# Side-chain replacements in an antibody Fv against a DUF721 protein

The target is a DUF721 domain-containing protein from Candidatus Curtissbacteria.

Target sequence: MFTRIGSILKTTPGGRRNSGSFLALQVRQAAKGILDKILNDYPEDFAKKVKVKTFKGGVLTVVAPQLMSAELHMRSSGLKKDINKVLGNKLVNGIRFKSS

Starting Fv, numbered sequentially along each chain: VH: QVQLVQSGAEVKKPGSSVKVSCKASGYTFTSRIVNWVRQAPGQGLEWMGEINMNNGNTYYNEKFKAKATITADKSTSTAYMELSSLRSEDTAVYYCARFVNLPFLAKSYWGQGTTVTVSS VL: DIQMTQSPSSLSASVGDRVTITCRASQDVNKLLNWYQQKPGKAPKLLIYYANKLQSGVPSRFSGSGSGTDFTFTISSLQPEDIATYFCQQSFYLETTFGGGTKVEIK

Co-folded model of the target and the binder:
Amino acid sequence: MFTRIGSILKTTPGGRRNSGSFLALQVRQAAKGILDKILNDYPEDFAKKVKVKTFKGGVLTVVAPQLMSAELHMRSSGLKKDINKVLGNKLVNGIRFKSS
Amino acid sequence: QVQLVQSGAEVKKPGSSVKVSCKASGYTFTSRIVNWVRQAPGQGLEWMGEINMNNGNTYYNEKFKAKATITADKSTSTAYMELSSLRSEDTAVYYCARFVNLPFLAKSYWGQGTTVTVSS
Amino acid sequence: DIQMTQSPSSLSASVGDRVTITCRASQDVNKLLNWYQQKPGKAPKLLIYYANKLQSGVPSRFSGSGSGTDFTFTISSLQPEDIATYFCQQSFYLETTFGGGTKVEIK
Repeated sequence: MFTRIGSILKTTPGGRRNSGSFLALQVRQAAKGILDKILNDYPEDFAKKVKVKTFKGGVLTVVAPQLMSAELHMRSSGLKKDINKVLGNKLVNGIRFKSS
Repeated sequence: QVQLVQSGAEVKKPGSSVKVSCKASGYTFTSRIVNWVRQAPGQGLEWMGEINMNNGNTYYNEKFKAKATITADKSTSTAYMELSSLRSEDTAVYYCARFVNLPFLAKSYWGQGTTVTVSS
Repeated sequence: DIQMTQSPSSLSASVGDRVTITCRASQDVNKLLNWYQQKPGKAPKLLIYYANKLQSGVPSRFSGSGSGTDFTFTISSLQPEDIATYFCQQSFYLETTFGGGTKVEIK
């Protein structure tokens, strides 16, 4: 059961700068959860190498093995939509994949 | 090979609940996610939700979020789905399934289905 | 939600006929589209994955094509054992969805 992060983000106390750090962490955690669903089809050795690195300026950066890049890139529009659905807001505007 | 064995058919009265089980057996799973899919009589397939057997994380189809509770017992490799406040429209066959969708390999493992009949 | 629209909902054909079933996604699903066969009282059986790849052990008379939103499933020469309901499934999004199904019967 996943948390309704969108509700939490709207009501989280604190300043904008502190809320920004907390927001980025929440976005990365949601992204990790969605990616893990796809990664469960891969051998664990490969899945462990996929990391959600940063969320900055509406862009999520994900590091993955080069062999997985084409498949993950092909899935990027679906991943973005699923992540935003879990968050309850359109917070992720793009996903960038970097080779590890 | 991978087998998914579900609990037997159930006949239930409106307002009651039912808990369907799905026991996985077989070696070397690449996918740890158990899906629940329902099929009402004469109807198509509807995905209800999923659970990751290793960490217990769930995702639900919003339509079934208030109806179904999906849990797992990792020690017995068994997933469960509990349906609450049963109504006649909950009469269906309920499948558990595991999917693998890789570019070079796909597999689909389905339980035999559990028929739940809700009638007065 | 992603809707998967199959057509026709049913068809009747003779042994040896070419059968074509279509599946349309309400949004882009790339090539993450599967085809299943389901016989009465049985669980679905995967026939085609990644839009056009034949599952191991499935007869070559079954094929699939398409990408994006429009997909086609073909039985090149219908056999008596092909009487079943056929479903498409998108696996592009977290919430997988199935088409409404196409019942295939022999005349």

All structures and changes in binding described here are predictions, not measurements.

## Step 1: heavy-chain p.Ile33Glu + p.Asn101Asp + p.Pro103Leu + light-chain p.Phe92Gly

Upon these replacements, the complex is predicted to form far less readily. Heavy-chain Glu33 trades contact with target Lys37 and Asn40 for a position beside Asp41, where like charges probably repel. Heavy-chain Asp101 loses a backbone hydrogen bond to that aspartate, light-chain Gly92 loses target Arg75, and the binder shifts.

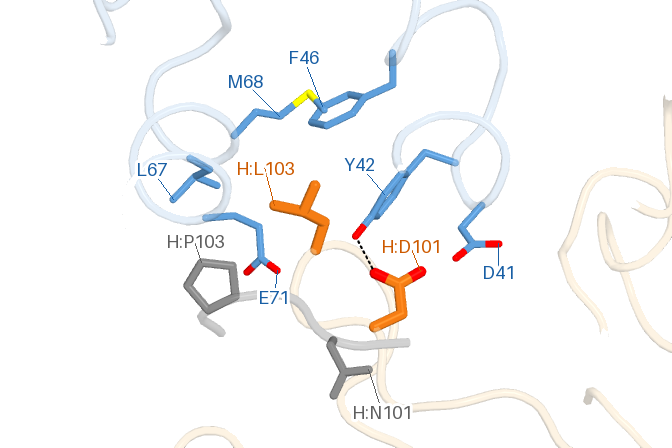
Heavy-chain p.Pro103Leu + p.Asn101Asp near target Asp41, Tyr42 and Glu71, overlaid in the new pose, with old side chains gray, new ones orange and target residues blue. The close-ups each come from a single predicted structure, whose polar contacts are dashed; only those that persist from model to model count as bonds in the text.

## Step 2: light-chain p.Tyr50Phe + p.Leu94Gly

For this pair, the model expects binding to fall sharply. It removes the hydroxyl suited to bonding target Glu71 and the leucine side chain lying against target Ile34, Lys37 and Asp82. The variant cannot be placed reliably, so its contacts are unknown.

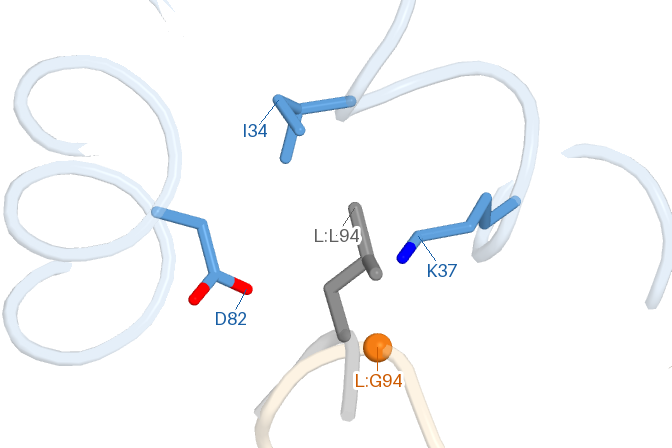
Light-chain p.Leu94Gly with target Ile34, Lys37 and Asp82.

## Step 3: heavy-chain p.Arg32Lys

With p.Arg32Lys, the binder is predicted to grip the target better, and the replacement is carried forward. In CDR-H1, arginine hydrogen-bonds to target Asn40, whereas lysine only grazes it. The contacts do not explain the gain.

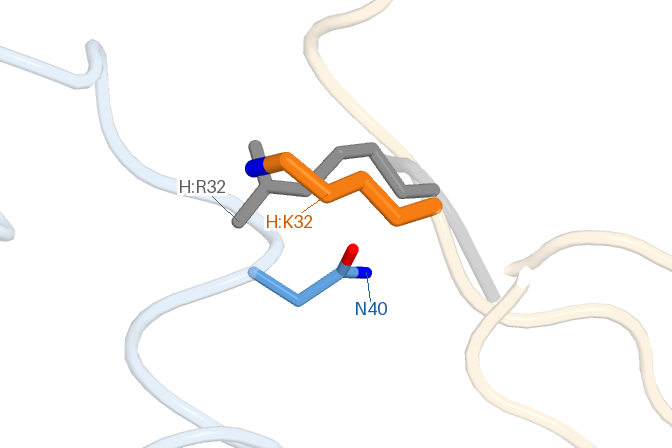
Heavy-chain p.Arg32Lys beside target Asn40.

## Step 4: heavy-chain p.Ile33Phe

Predicted binding goes down with p.Ile33Phe. The ring reaches target Asp36, but a backbone hydrogen bond to target Asn40 disappears, as does the bond from light-chain Tyr50 to target Glu71. The bulk may fit poorly in these surroundings.

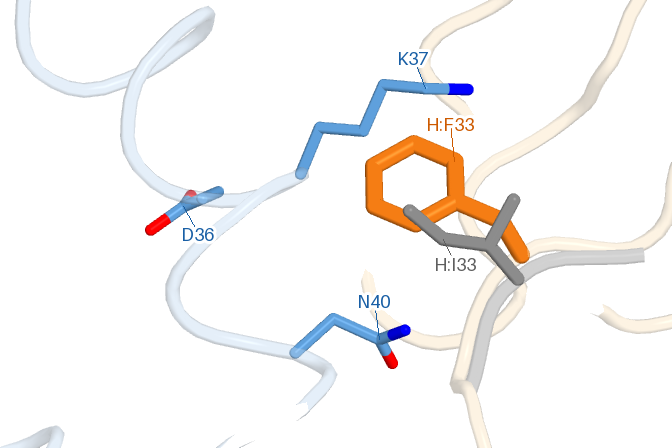
Heavy-chain p.Ile33Phe with target Asp36, Lys37 and Asn40.

## Step 5: heavy-chain p.Lys32Arg + p.Pro103Arg + light-chain p.Phe92Leu + p.Leu94Phe

This variant's computed affinity is far lower than that of the best design so far. Light-chain Phe94 reaches target Ile34, while heavy-chain Tyr59 loses target Gly33 and Ile34. The larger ring may crowd its neighbour, although no replacement is isolated.

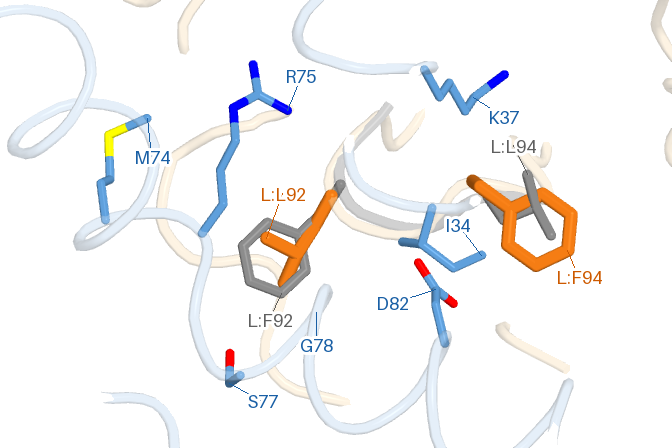
Light-chain p.Leu94Phe + p.Phe92Leu with target Ile34, Lys37, Gly78 and Asp82.

## Step 6: light-chain p.Leu94Glu

Upon p.Leu94Glu, the modelled complex forms far less readily. This CDR-L3 position makes backbone hydrogen bonds to target Lys37 and Asp82 but no longer nestles against them. The site appears to need leucine's nonpolar shape, and a carboxylate near Asp82 may add repulsion.

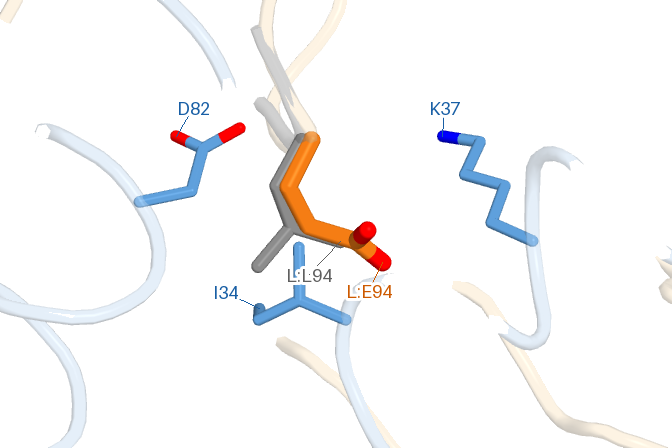
Light-chain p.Leu94Glu with target Ile34, Lys37 and Asp82.

## Step 7: heavy-chain p.Lys32Arg + light-chain p.Lys31Ile

For this pair, the model expects binding to hold. Heavy-chain Arg32 hydrogen-bonds to target Asn40, and light-chain Ile31 meets target Met74, where lysine had no steady partner. The added contacts bring no net benefit, and neither replacement is kept.

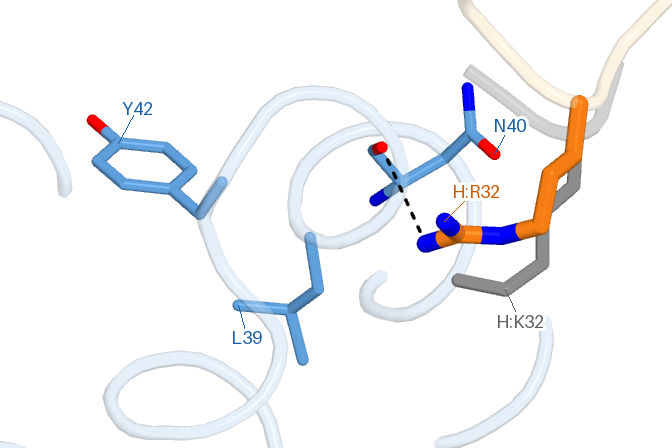
Heavy-chain p.Lys32Arg with target Leu39, Asn40 and Tyr42.

## Step 8: heavy-chain p.Leu102Val + light-chain p.Tyr93Met + p.Leu94Ser + p.Glu95Tyr

With these replacements, the predicted grip is far worse. Light-chain Tyr95 cannot keep glutamate's salt bridge to target Lys85, and the shorter heavy-chain Val102 withdraws from target Asp41. Light-chain Ser94 adds a hydrogen bond to target Asp82, apparently too little compensation, and the binder shifts.

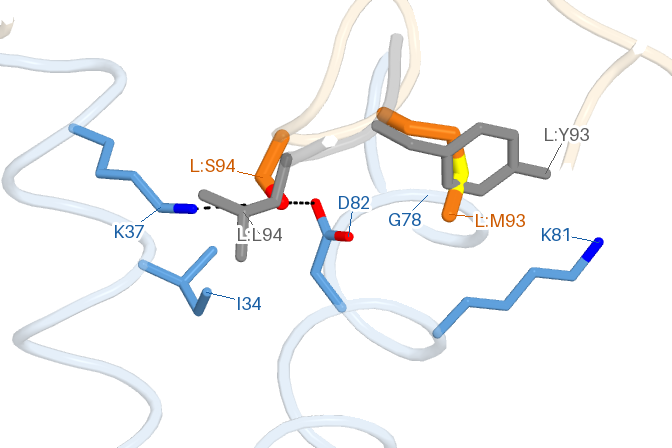
Light-chain p.Leu94Ser + p.Tyr93Met with target Lys37, Lys81 and Asp82.

## Step 9: heavy-chain p.Ile33Leu + light-chain p.Tyr93Ile

Modelled binding goes down with this pair. Heavy-chain Leu33 only brushes target Lys37 and Asn40, light-chain Ile93 loses tyrosine's contact with target Lys81, and the binder moves. Shape seems to matter beyond hydrophobicity.

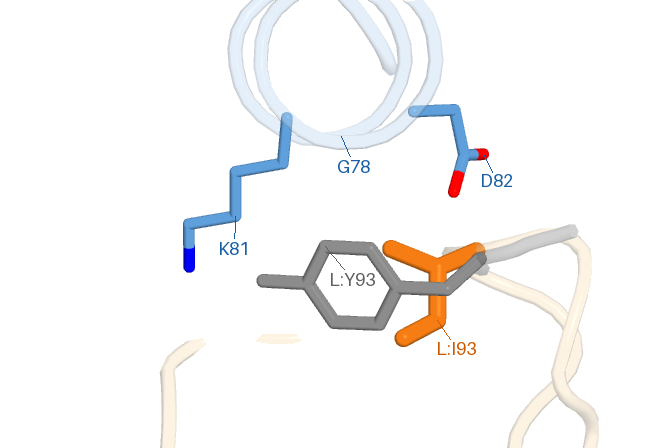
Light-chain p.Tyr93Ile with target Gly78, Lys81 and Asp82.

## Step 10: heavy-chain p.Ser31Arg + light-chain p.Phe92Met

This variant's predicted affinity is higher than that of the best design so far, and both replacements are kept. Light-chain Met92 lies against target Arg75 and Gly78 instead of Ser77 and Gly78. Its flexibility may allow the new backbone hydrogen bond from light-chain Ser91 to target Arg75. Heavy-chain Arg31 has no steady contact, but its contribution cannot be separated.

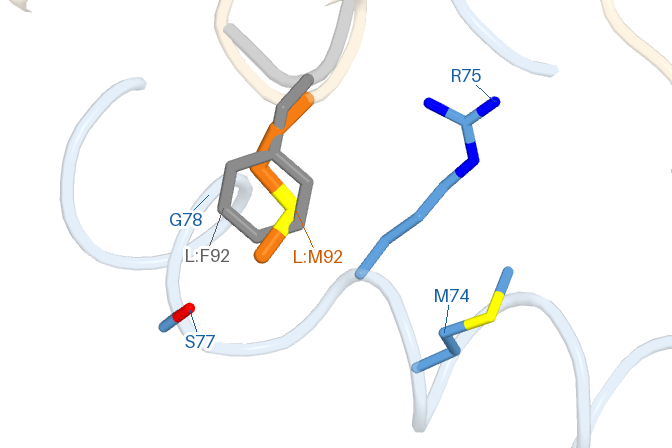
Light-chain p.Phe92Met with target Arg75, Ser77 and Gly78.

## Step 11: heavy-chain p.Leu102Tyr + p.Pro103Ile + light-chain p.Leu32Phe + p.Glu95Gln

Upon these replacements, the complex is expected to form less readily. Heavy-chain Tyr102 leaves target Asp41 and Tyr42 for Glu71. Light-chain Gln95 reduces the salt bridge with target Lys85 to a hydrogen bond, a plausible cost. The other two positions keep their partners.

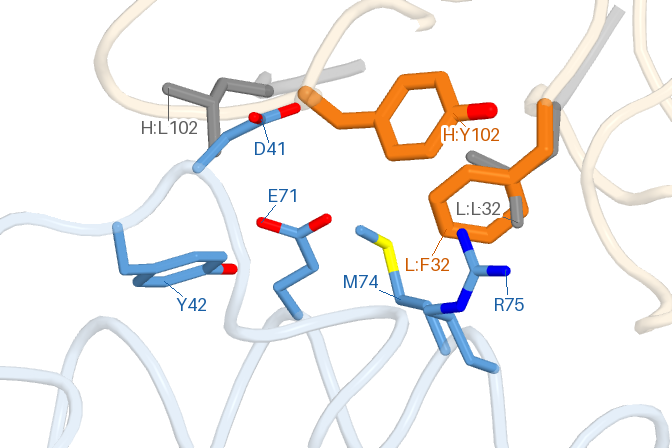
Heavy-chain p.Leu102Tyr + light-chain p.Leu32Phe with target Asp41, Tyr42, Glu71 and Met74.

## Step 12: heavy-chain p.Arg98Tyr + light-chain p.Leu32Phe + p.Tyr50Phe + p.Leu94Gly

For this set, the model expects binding to fall steeply. Heavy-chain Tyr98 forfeits arginine's salt bridge to target Asp41, and light-chain Phe50 cannot hydrogen-bond to target Glu71. Light-chain Gly94 makes only backbone bonds to target Lys37 and Asp82. Each loss may contribute.

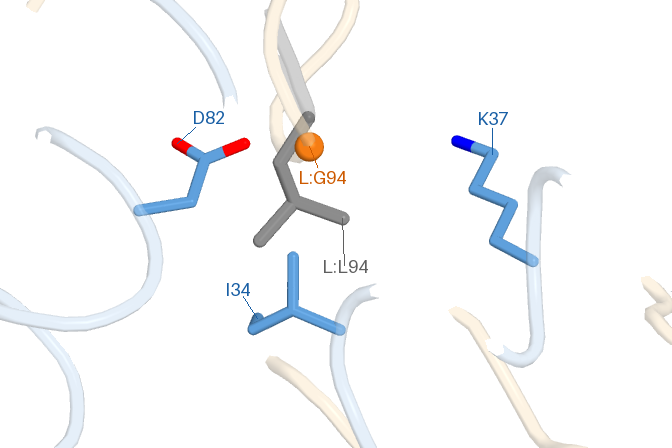
Light-chain p.Leu94Gly with target Ile34, Lys37 and Asp82.

## Step 13: heavy-chain p.Tyr59Thr + p.Asn101Tyr

With this pair, the binder is predicted to grip worse. In CDR-H2, Thr59 exchanges ring contact with target Ile34 for a hydrogen bond to Lys37, possibly a poor trade. In CDR-H3, Tyr101 loses the backbone bond to target Asp41.

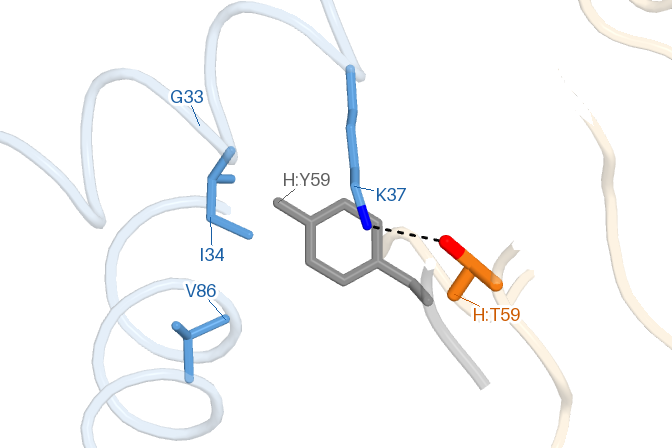
Heavy-chain p.Tyr59Thr with target Ile34 and Lys37.

## Step 14: heavy-chain p.Tyr59Ile + p.Val100Asn + light-chain p.Tyr50Pro + p.Leu94Asn

Computed binding drops greatly with these replacements. Heavy-chain Ile59 and light-chain Asn94 both lose target Ile34, heavy-chain Asn100 loosens from target Asp41, and light-chain Pro50 abandons target Glu71 and Met74. A new hydrogen bond from Asn94 to target Lys37 seemingly cannot offset these losses.

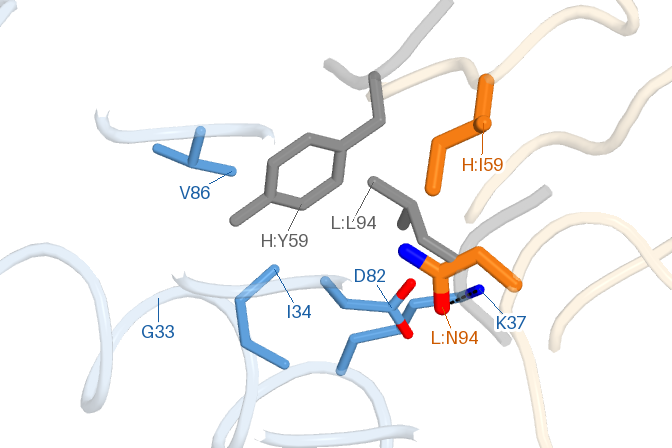
Light-chain p.Leu94Asn + heavy-chain p.Tyr59Ile with target Ile34, Lys37 and Asp82.

## Step 15: heavy-chain p.Ile33Phe + p.Met53Pro + p.Leu102Ser + p.Pro103Leu

This variant's modelled affinity is higher than that of the best design so far, and all four replacements are kept. In CDR-H3, Ser102 preserves leucine's contacts and adds hydrogen bonds to target Asp41. Leu103, which unlike proline has an amide hydrogen, forms a backbone bond to target Glu71. Heavy-chain Arg31 now bonds to the target backbone at Asn40 and Tyr42.

Heavy-chain Phe33 rests on target Asp36 and Lys37, while Pro53 has no steady contact. Since Phe33 alone is unfavorable in step 4, the new polar bonds may outweigh its cost, or its surroundings may now suit it.

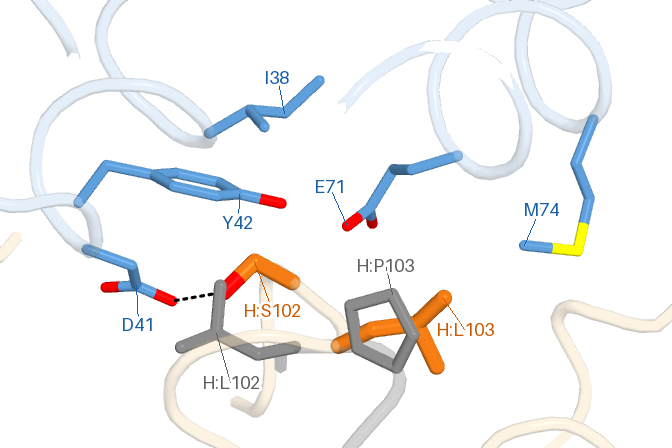
Heavy-chain p.Leu102Ser + p.Pro103Leu with target Asp41, Tyr42 and Glu71.

## Step 16: heavy-chain p.Arg31Ser + p.Phe104Tyr + light-chain p.Met92Gly + p.Thr96Pro

Upon these replacements, the predicted complex forms less readily. Heavy-chain Ser31 loses the bond to target Tyr42, and light-chain Gly92 scarcely reaches target Gly78, so shortening them is a plausible cause. Heavy-chain Tyr104 keeps phenylalanine's contacts, and light-chain Pro96 has no steady partner.

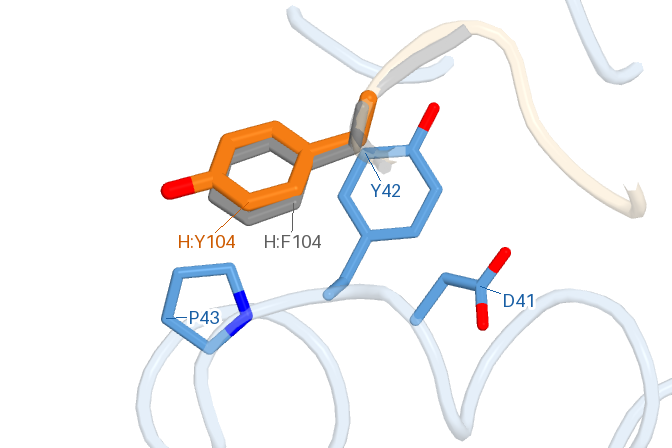
Heavy-chain p.Phe104Tyr with target Tyr42 and Pro43.

## Step 17: heavy-chain p.Phe104Ile + light-chain p.Leu32Thr + p.Tyr50Arg + p.Tyr93Trp

For this set, the model expects binding to fall sharply. Light-chain Arg50 and Thr32 largely vacate the patch formed by target Glu71, Met74 and Arg75, probably the main cost. Heavy-chain Ile104 loses target Pro43, while light-chain Trp93 retains tyrosine's partners.

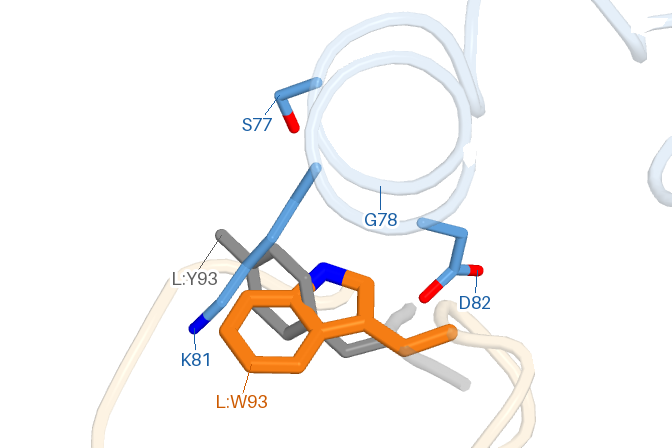
Light-chain p.Tyr93Trp with target Gly78 and Lys81.

## Step 18: heavy-chain p.Thr30Asp + p.Asn55Glu

With this pair, the modelled grip is far worse. Both original residues only skim the target, but Glu55 brings a negative charge close to target Asp36, suggesting repulsion. Asp30 has no steady contact, and neighbouring heavy-chain Arg31 loses its bonds to the target backbone.

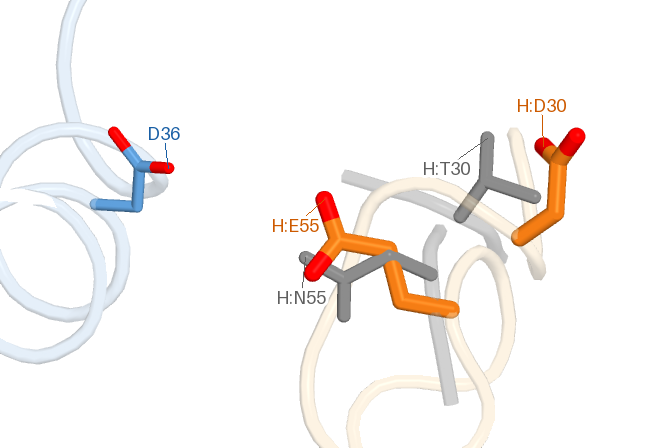
Heavy-chain p.Asn55Glu + p.Thr30Asp with target Asp36.

## The final design

The best design overall comes from step 15 and is predicted to bind far better than the start, with a confidently modelled interface. It carries heavy-chain p.Ser31Arg + p.Arg32Lys + p.Ile33Phe + p.Met53Pro + p.Leu102Ser + p.Pro103Leu and light-chain p.Phe92Met.

Final sequence: VH: QVQLVQSGAEVKKPGSSVKVSCKASGYTFTRKFVNWVRQAPGQGLEWMGEINPNNGNTYYNEKFKAKATITADKSTSTAYMELSSLRSEDTAVYYCARFVNSLFLAKSYWGQGTTVTVSS VL: DIQMTQSPSSLSASVGDRVTITCRASQDVNKLLNWYQQKPGKAPKLLIYYANKLQSGVPSRFSGSGSGTDFTFTISSLQPEDIATYFCQQSMYLETTFGGGTKVEIK

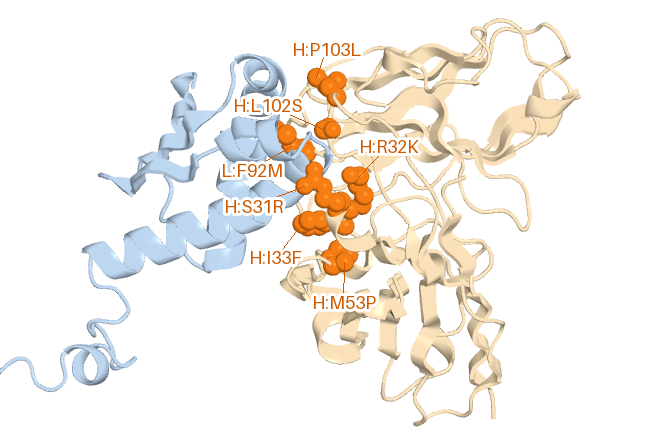
The final complex, with the target pale blue, the binder pale orange and side chains that differ from the start as orange spheres.

## What the target wants

In the light chain, the predictions favor Leu94 against target Asp82, Tyr50 bonding to target Glu71 and Arg75, and acidic Glu95 opposite target Lys85. They also favor Met92 and Tyr93 over target Gly78. Of these positions, only Leu94 is tested alone.

In the heavy chain, they favor aromatic Tyr59 near target Gly33, and Lys32 over arginine. Hydrogen-bond donors suit target Asn40 to Tyr42 and Glu71, supplied together by Arg31, Ser102 and the Leu103 backbone.

The predictions argue against replacing light-chain Leu94 or Tyr50, giving up salt bridges to target Asp41 or from light-chain Glu95, cutting contact residues to glycine, and adding acidic side chains near target Asp36 or Asp41.